# Mutating a nanobody against a gp18 domain protein from Desulfosporinus

The surface covered by the starting nanobody combined the target's N-terminal stretch with strand and loop residues from near its C-terminus. It offered nonpolar side chains, exposed backbone groups and an acidic residue. The target was the cyanophage baseplate Pam3 plug gp18 domain-containing protein from Desulfosporinus, or possibly one domain of it.

Target sequence: MKIIPLTSAPYQSLTTTIPVDGKNLKLKLGISYNSAANYWTMSITDPSTSNLILDNIPLLTGGYPAADLLGQFKYLGLGSATIVNVGNSVMDSPDSTNLGTDFLLAWGDTIG

Starting nanobody: EVQLVESGGGLVQAGGSLRLSCVASGIILGLKPMAWYRQPPGNERDWVATIGLKKILYADSVKGRFTVSRDNAKNTLYLQMNSLEPEDTATYYCWDLRNRIWGQGTLVTVSS

Structure prediction before any mutation:
Amino acid sequence: MKIIPLTSAPYQSLTTTIPVDGKNLKLKLGISYNSAANYWTMSITDPSTSNLILDNIPLLTGGYPAADLLGQFKYLGLGSATIVNVGNSVMDSPDSTNLGTDFLLAWGDTIG
Amino acid sequence: EVQLVESGGGLVQAGGSLRLSCVASGIILGLKPMAWYRQPPGNERDWVATIGLKKILYADSVKGRFTVSRDNAKNTLYLQMNSLEPEDTATYYCWDLRNRIWGQGTLVTVSS
């Protein structure tokens, strides 16, 4: 499992290597804040081809049961990702100010 | 002015134990998420553990061997490292997630 180093900048992009299911995936992540709807979204791009793999993944923790952000996309072999509340917020998702501090993006092996 | 000062590093044989400390000034550690990172020689910084206000997260490579804790009366973050392996050799840093401040680091060398 790896913590993806995000900030609360409303538009951010990073390329990172994530250990998933015994191999290393190199991915370009685009992170955007939707101020009209008040939530964060993520896109996943193959950095070698610039091909978009997934777009508009909402960065939510969800309620019970815990949400795997990539659960509907297991066939893509991207592993599992979740938003973890490590602060004291009563909200189940990051606001415009606390992504990367109170809410962390965790990514790792495929669950389930 | 916020400062984080790590200590407790040194040379230890494989299978040994070491306790790292991170003393903070200018902030109150008990009111915010804190993290440990490590930088192996010639490599990038890797996440080790995060101690949140309600949750503690560990990298898979250290889970079960390392324990993060804090002593609010001393404003100090700890990393207890047991069953050390040569792969744990690195400079260890504490990290303040909200202020984005690194400490100076403390070197841990694990000999076989």

Every structure and every effect on binding here was computed by a predictive model, and none was measured. Residues are numbered sequentially along each chain, without an antibody numbering scheme. Mutations were always in the binder, and each trial was built on and compared with the current lead, initially the starting nanobody.

## Trial 1: Arg100Gly

Predicted binding after Arg100Gly was weaker. This CDR3 arginine had rested against target Thr7, and without it the model could not place the binder reliably. The side chain may have helped steady this version of the interface.

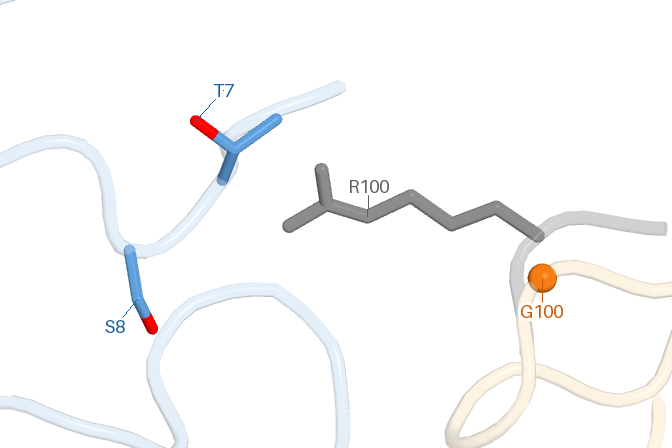
Arg100Gly near target Thr7 and Ser8, with the old side chain in gray, the new residue in orange and target residues in blue. These views use one predicted model apiece and draw its polar contacts as dashes; a bond that most other predictions lack is treated as absent in the text.

## Trial 2: Leu57Phe

Our model suggested that Leu57Phe greatly hindered recognition of the target. Leu57, in CDR2, had lain against target Val84, whereas the variant had no dependable docking. A rigid aromatic ring was perhaps too bulky there.

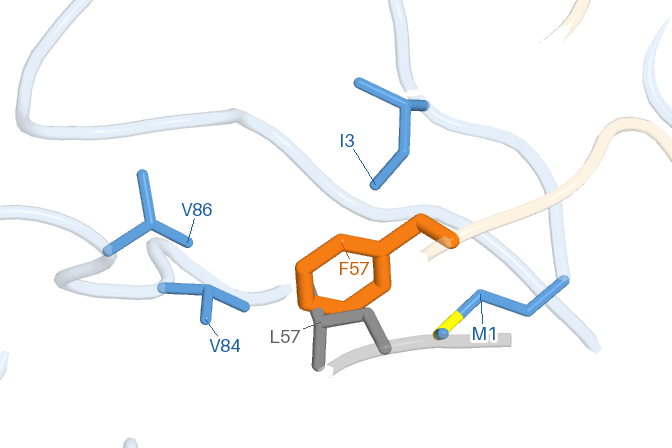
Leu57Phe with target Met1, Ile3, Val84 and Val86.

## Trial 3: Leu31Lys

In simulations of the complex, the Leu31Lys variant was predicted to bind more favorably than the current lead, and replaced it. Neither residue at this CDR1 position touched the target consistently, so the contacts did not explain the gain.

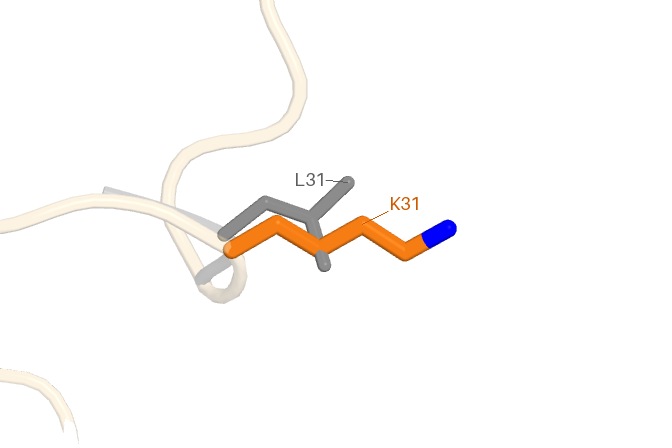
Leu31Lys, with no target residue close enough to be drawn.

## Trial 4: Gly52Asp

In this binder, Gly52Asp sharply reduced predicted binding. The CDR2 glycine had only grazed target Val86, and aspartate left the binder's placement uncertain. There may have been little room for a side chain, particularly a charged one beside a valine.

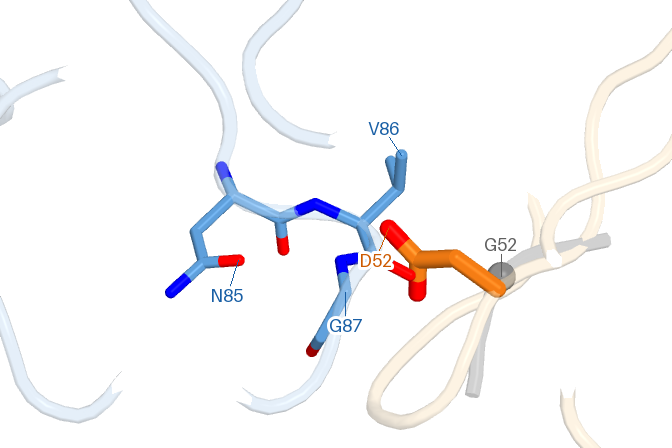
Gly52Asp laid onto the earlier design's pose, with target Asn85, Val86 and Gly87.

## Trial 5: Pro33Glu

In a word, the prediction for Pro33Glu was worse. The CDR1 proline had touched target Val86, while glutamate met target Thr101 and brought its negative charge close to target Asp102, a plausible source of repulsion. Binder Lys55 gained a hydrogen bond to the backbone of target Asn85, and binder Leu57 reached target Val86, but these did not compensate.

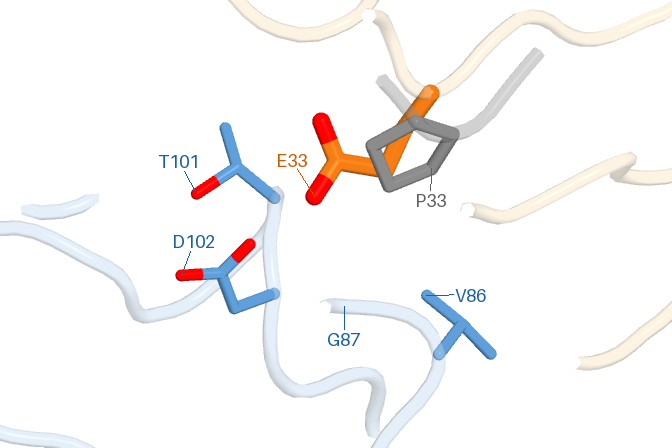
Pro33Glu with target Val86, Gly87, Thr101 and Asp102.

## Trial 6: Arg98Ala

Computed binding after Arg98Ala was much weaker. This CDR3 arginine had leaned on target Thr101 and formed a salt bridge with target Asp102. Alanine lost the bridge and scarcely reached the threonine, suggesting that length, charge or both mattered in this lead.

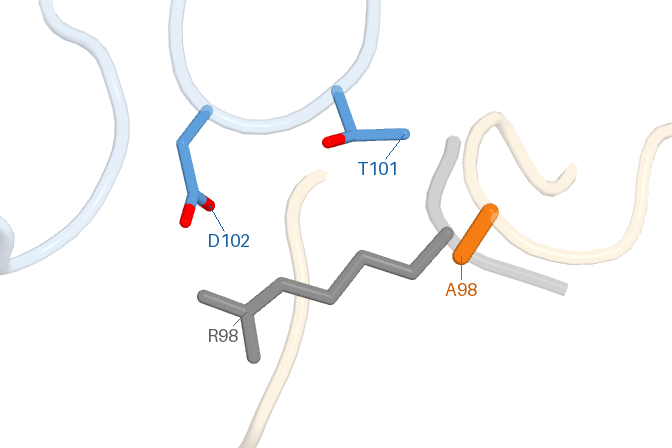
Arg98Ala with target Thr101 and Asp102.

## Trial 7: Arg100Glu

The model indicated that Arg100Glu strongly impaired recognition. Glutamate kept only a trace of the arginine's contact with target Thr7. The charge reversal may also have been costly, although no specific repulsion was identified.

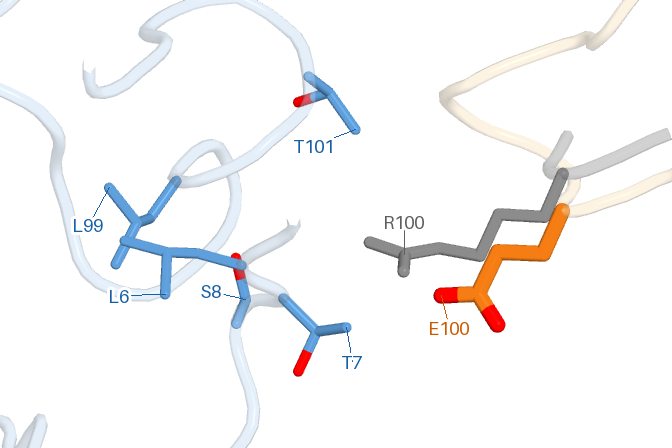
Arg100Glu with target Leu6, Thr7, Ser8, Leu99 and Thr101.

## Trial 8: Thr50Ser + Leu97Asp

The Thr50Ser + Leu97Asp variant was predicted to bind far less favorably, with no well-defined position on the target. Thr50, in CDR2, had brushed target Val86 and Leu104, while Leu97, in CDR3, had sat against target Thr101 and Leu104. Placing a charge beside the target leucine could be expensive, but the two mutations' effects could not be separated.

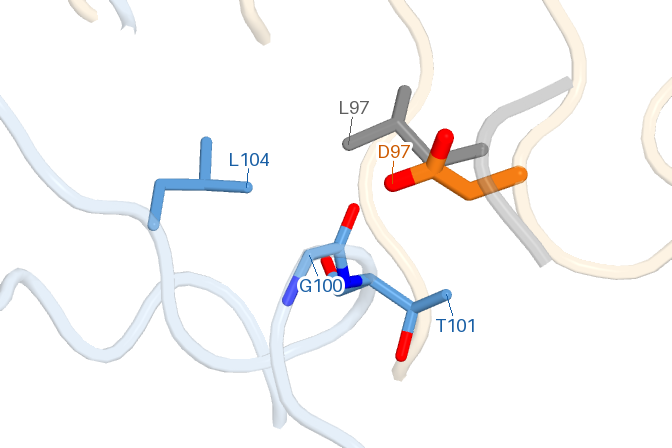
Leu97Asp laid onto the earlier design's pose, with target Gly100, Thr101 and Leu104.

## Trial 9: Pro33Arg

Pro33Arg cut predicted binding severely. The proline's contact with target Val86 gave way to an unresolved complex. Since both a negative and a positive residue had now lost here, size or backbone shape seemed a likelier explanation than charge alone.

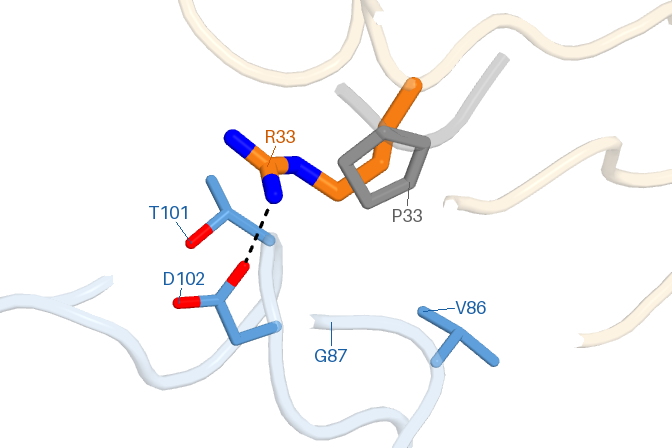
Pro33Arg with target Val86, Gly87, Thr101 and Asp102.

## Trial 10: Leu53Ile + Arg98Thr

The computed verdict on Leu53Ile + Arg98Thr was worse. In CDR2, isoleucine preserved the leucine's backbone-to-backbone hydrogen bond with target Val86 and its contacts with target Gly87 and Asn88. Thr98 lost the salt bridge to target Asp102 and hardly met target Thr101. The resemblance to Arg98Ala pointed toward position 98, though Leu53Ile was never tested alone.

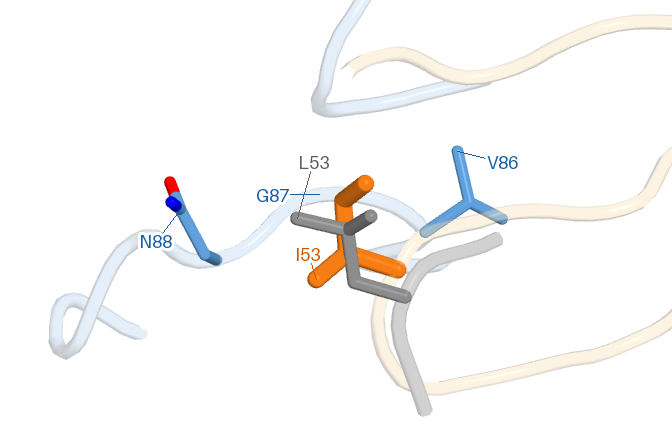
Leu53Ile with target Val86, Gly87 and Asn88.

## Trial 11: Gly52Leu + Arg100Gln

Binding after Gly52Leu + Arg100Gln was predicted to be far weaker, and the model found no trustworthy arrangement. The pair added bulk where Gly52 had skimmed target Val86 and removed the arginine that met target Thr7. Both positions had already proved sensitive, so either mutation could have been responsible.

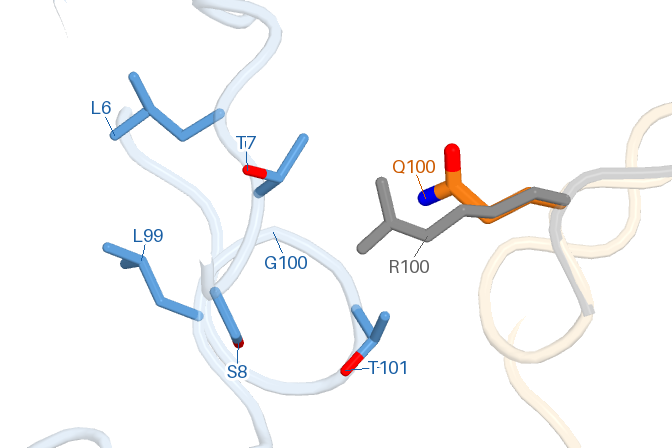
Arg100Gln laid onto the earlier design's pose, with target Leu6, Thr7, Ser8, Leu99, Gly100 and Thr101.

## Trial 12: Leu57Val

Our model suggested that Leu57Val badly hindered recognition. Leucine had reached target Val84, but the shorter valine gave no reliable complex. With phenylalanine also disfavored, the position appeared to need leucine's particular reach and shape as well as its hydrophobicity.

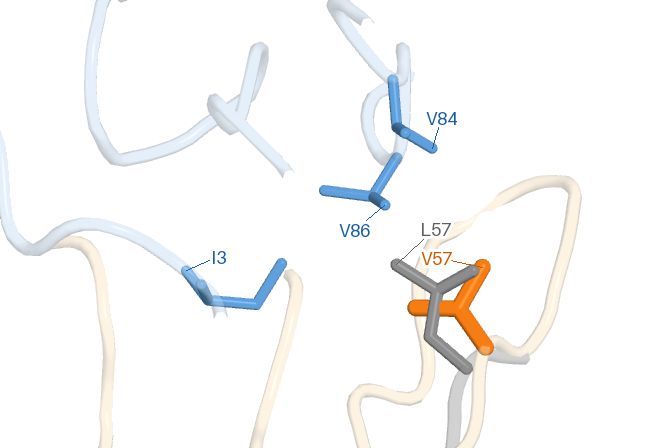
Leu57Val with target Ile3, Val84 and Val86.

## Trial 13: Pro33Tyr

In simulations, the Pro33Tyr variant was predicted to bind much less favorably than the current lead. With a large ring replacing the proline beside target Val86, the docking became uncertain. All three replacements here were larger and freed the backbone, so proline's compactness or rigidity may have been what counted.

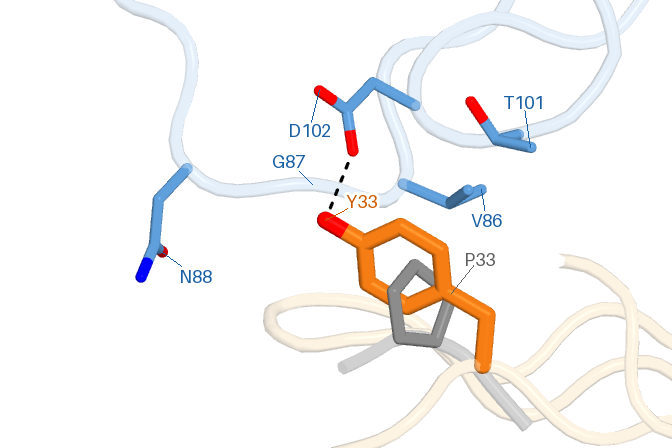
Pro33Tyr with target Val86, Gly87, Asn88, Thr101 and Asp102.

## Trial 14: Lys54Thr + Leu97Pro

Lys54Thr + Leu97Pro boosted predicted binding, and this variant, which retained Lys31, became the current lead. In CDR2, Lys54 had barely reached target Val86. Thr54 made a backbone-to-backbone hydrogen bond with it, formed further hydrogen bonds to the backbone of target Val86 and Gly87, and nestled against target Gly87 and Asn88. Threonine's short, hydroxyl-bearing side chain suits such exposed backbone. Pro97 kept the contact with target Thr101 but exchanged target Leu104 for target Gly100.

The wider interface shifted too. Binder Pro33 moved from target Val86 to Thr101, and framework Tyr37 gained a hydrogen bond to the backbone of target Ile3 and a contact with target Pro5. Binder Asp60 lost its hydrogen bond to the backbone of target Met1, and binder Arg98 lost its salt bridge to target Asp102. Neither mutation could be credited alone.

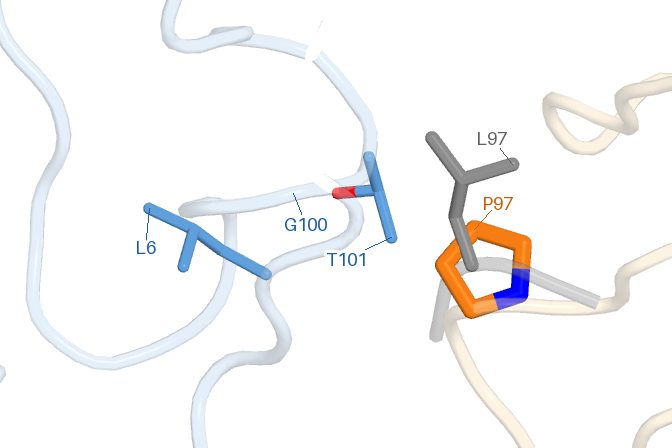
Leu97Pro, with the old binder laid onto the new pose, near target Leu6, Gly100 and Thr101.

## Trial 15: Arg100Gly

This time, the prediction for Arg100Gly was far better, and it was carried into the current lead. Arginine had lain against target Thr7 and Ala9, whereas glycine only brushed Thr7, so added contact at this position did not explain the gain. The same mutation had hurt the starting nanobody. In the shifted interface, the long side chain may have become an obstacle, or glycine's flexibility may have suited a CDR3 that now contained Pro97.

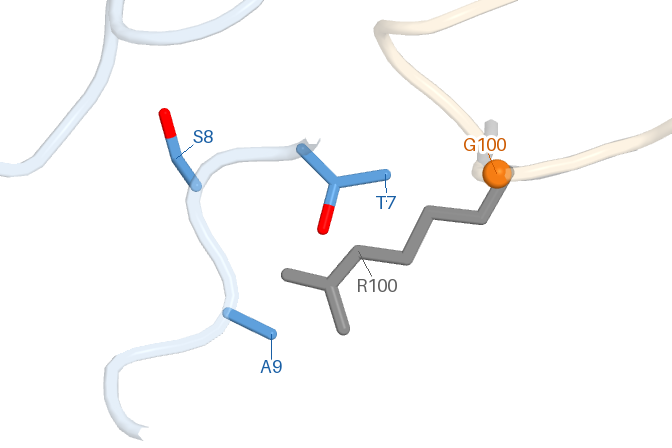
Arg100Gly with target Thr7, Ser8 and Ala9.

## Trial 16: Pro97Met

Modelled binding after Pro97Met was much weaker. Methionine kept the contacts with target Gly100 and Thr101 and added target Leu104, while binder Arg98 regained target Thr101. However, binder Trp95 lost touch with target Thr7. Proline may have held CDR3 in a shape worth more than the extra contacts.

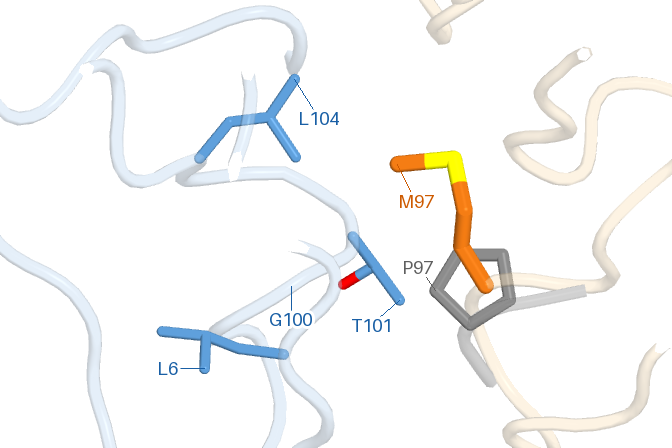
Pro97Met with target Leu6, Gly100, Thr101 and Leu104.

## Trial 17: Gly100Ser

The model suggested that Gly100Ser hindered recognition. Both residues made only glancing contact with target Thr7, so the contacts offered no explanation. This version of the loop may have preferred a backbone conformation most accessible to glycine.

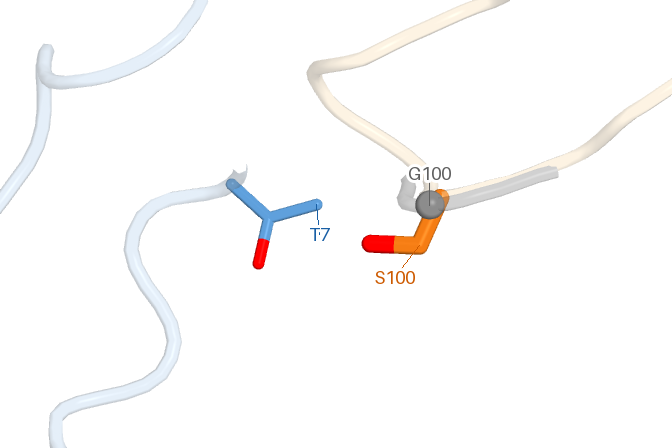
Gly100Ser with target Thr7.

## The final design

The best design came from trial 15 and carried Leu31Lys + Lys54Thr + Leu97Pro + Arg100Gly. Its predicted binding was far better than that of the starting nanobody, and its interface was modelled with confidence.

Final nanobody: EVQLVESGGGLVQAGGSLRLSCVASGIILGKKPMAWYRQPPGNERDWVATIGLTKILYADSVKGRFTVSRDNAKNTLYLQMNSLEPEDTATYYCWDPRNGIWGQGTLVTVSS

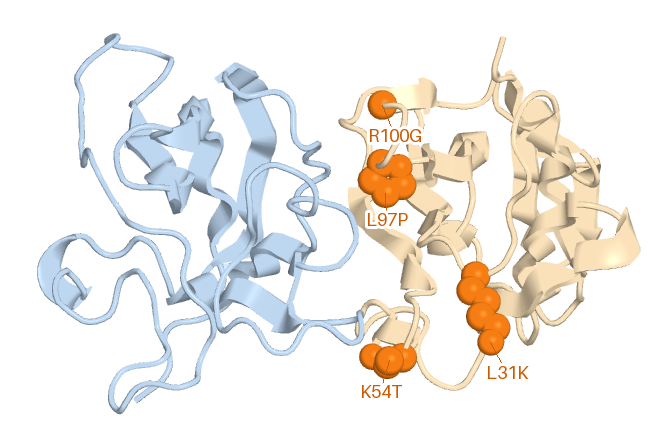
The whole final complex, with the target in pale blue, the binder in pale orange and side chains that differ from the start as orange spheres.

## What the predictions favored for this target

The predictions favored a CDR2 that paired with the backbone of target Asn85 to Gly87. Binder Leu53, Thr54 and Lys55 supplied the hydrogen bonds, with a small polar side chain at position 54. Nearby, glycine was preferred at 52 and leucine at 57, which ended up against target Val86, while binder Thr50 met target Leu104.

The target's N-terminal stretch was covered by binder aromatics. Trp47 lay on target Met1 to Ile3, Tyr37 and Trp102 on target Pro5, and Trp95 on target Pro5 and Thr7. Framework Glu44 added hydrogen bonds to target Thr17. None of these binder residues was mutated, so their importance rested on modelled contacts alone.

Against target Thr101, the predictions favored compact, rigid prolines at binder positions 33 and 97, together with glycine at 100 and, away from the interface, lysine at 31. They argued against large or charged residues at 33, added side chains at 52, phenylalanine or valine at 57, and methionine in place of Pro97. Arg98 was favored while it bridged to target Asp102, and was not retested once that bridge disappeared. Position 100 preferred arginine in the early leads and glycine after the interface shifted, so a preference found in one background should be checked again in the next.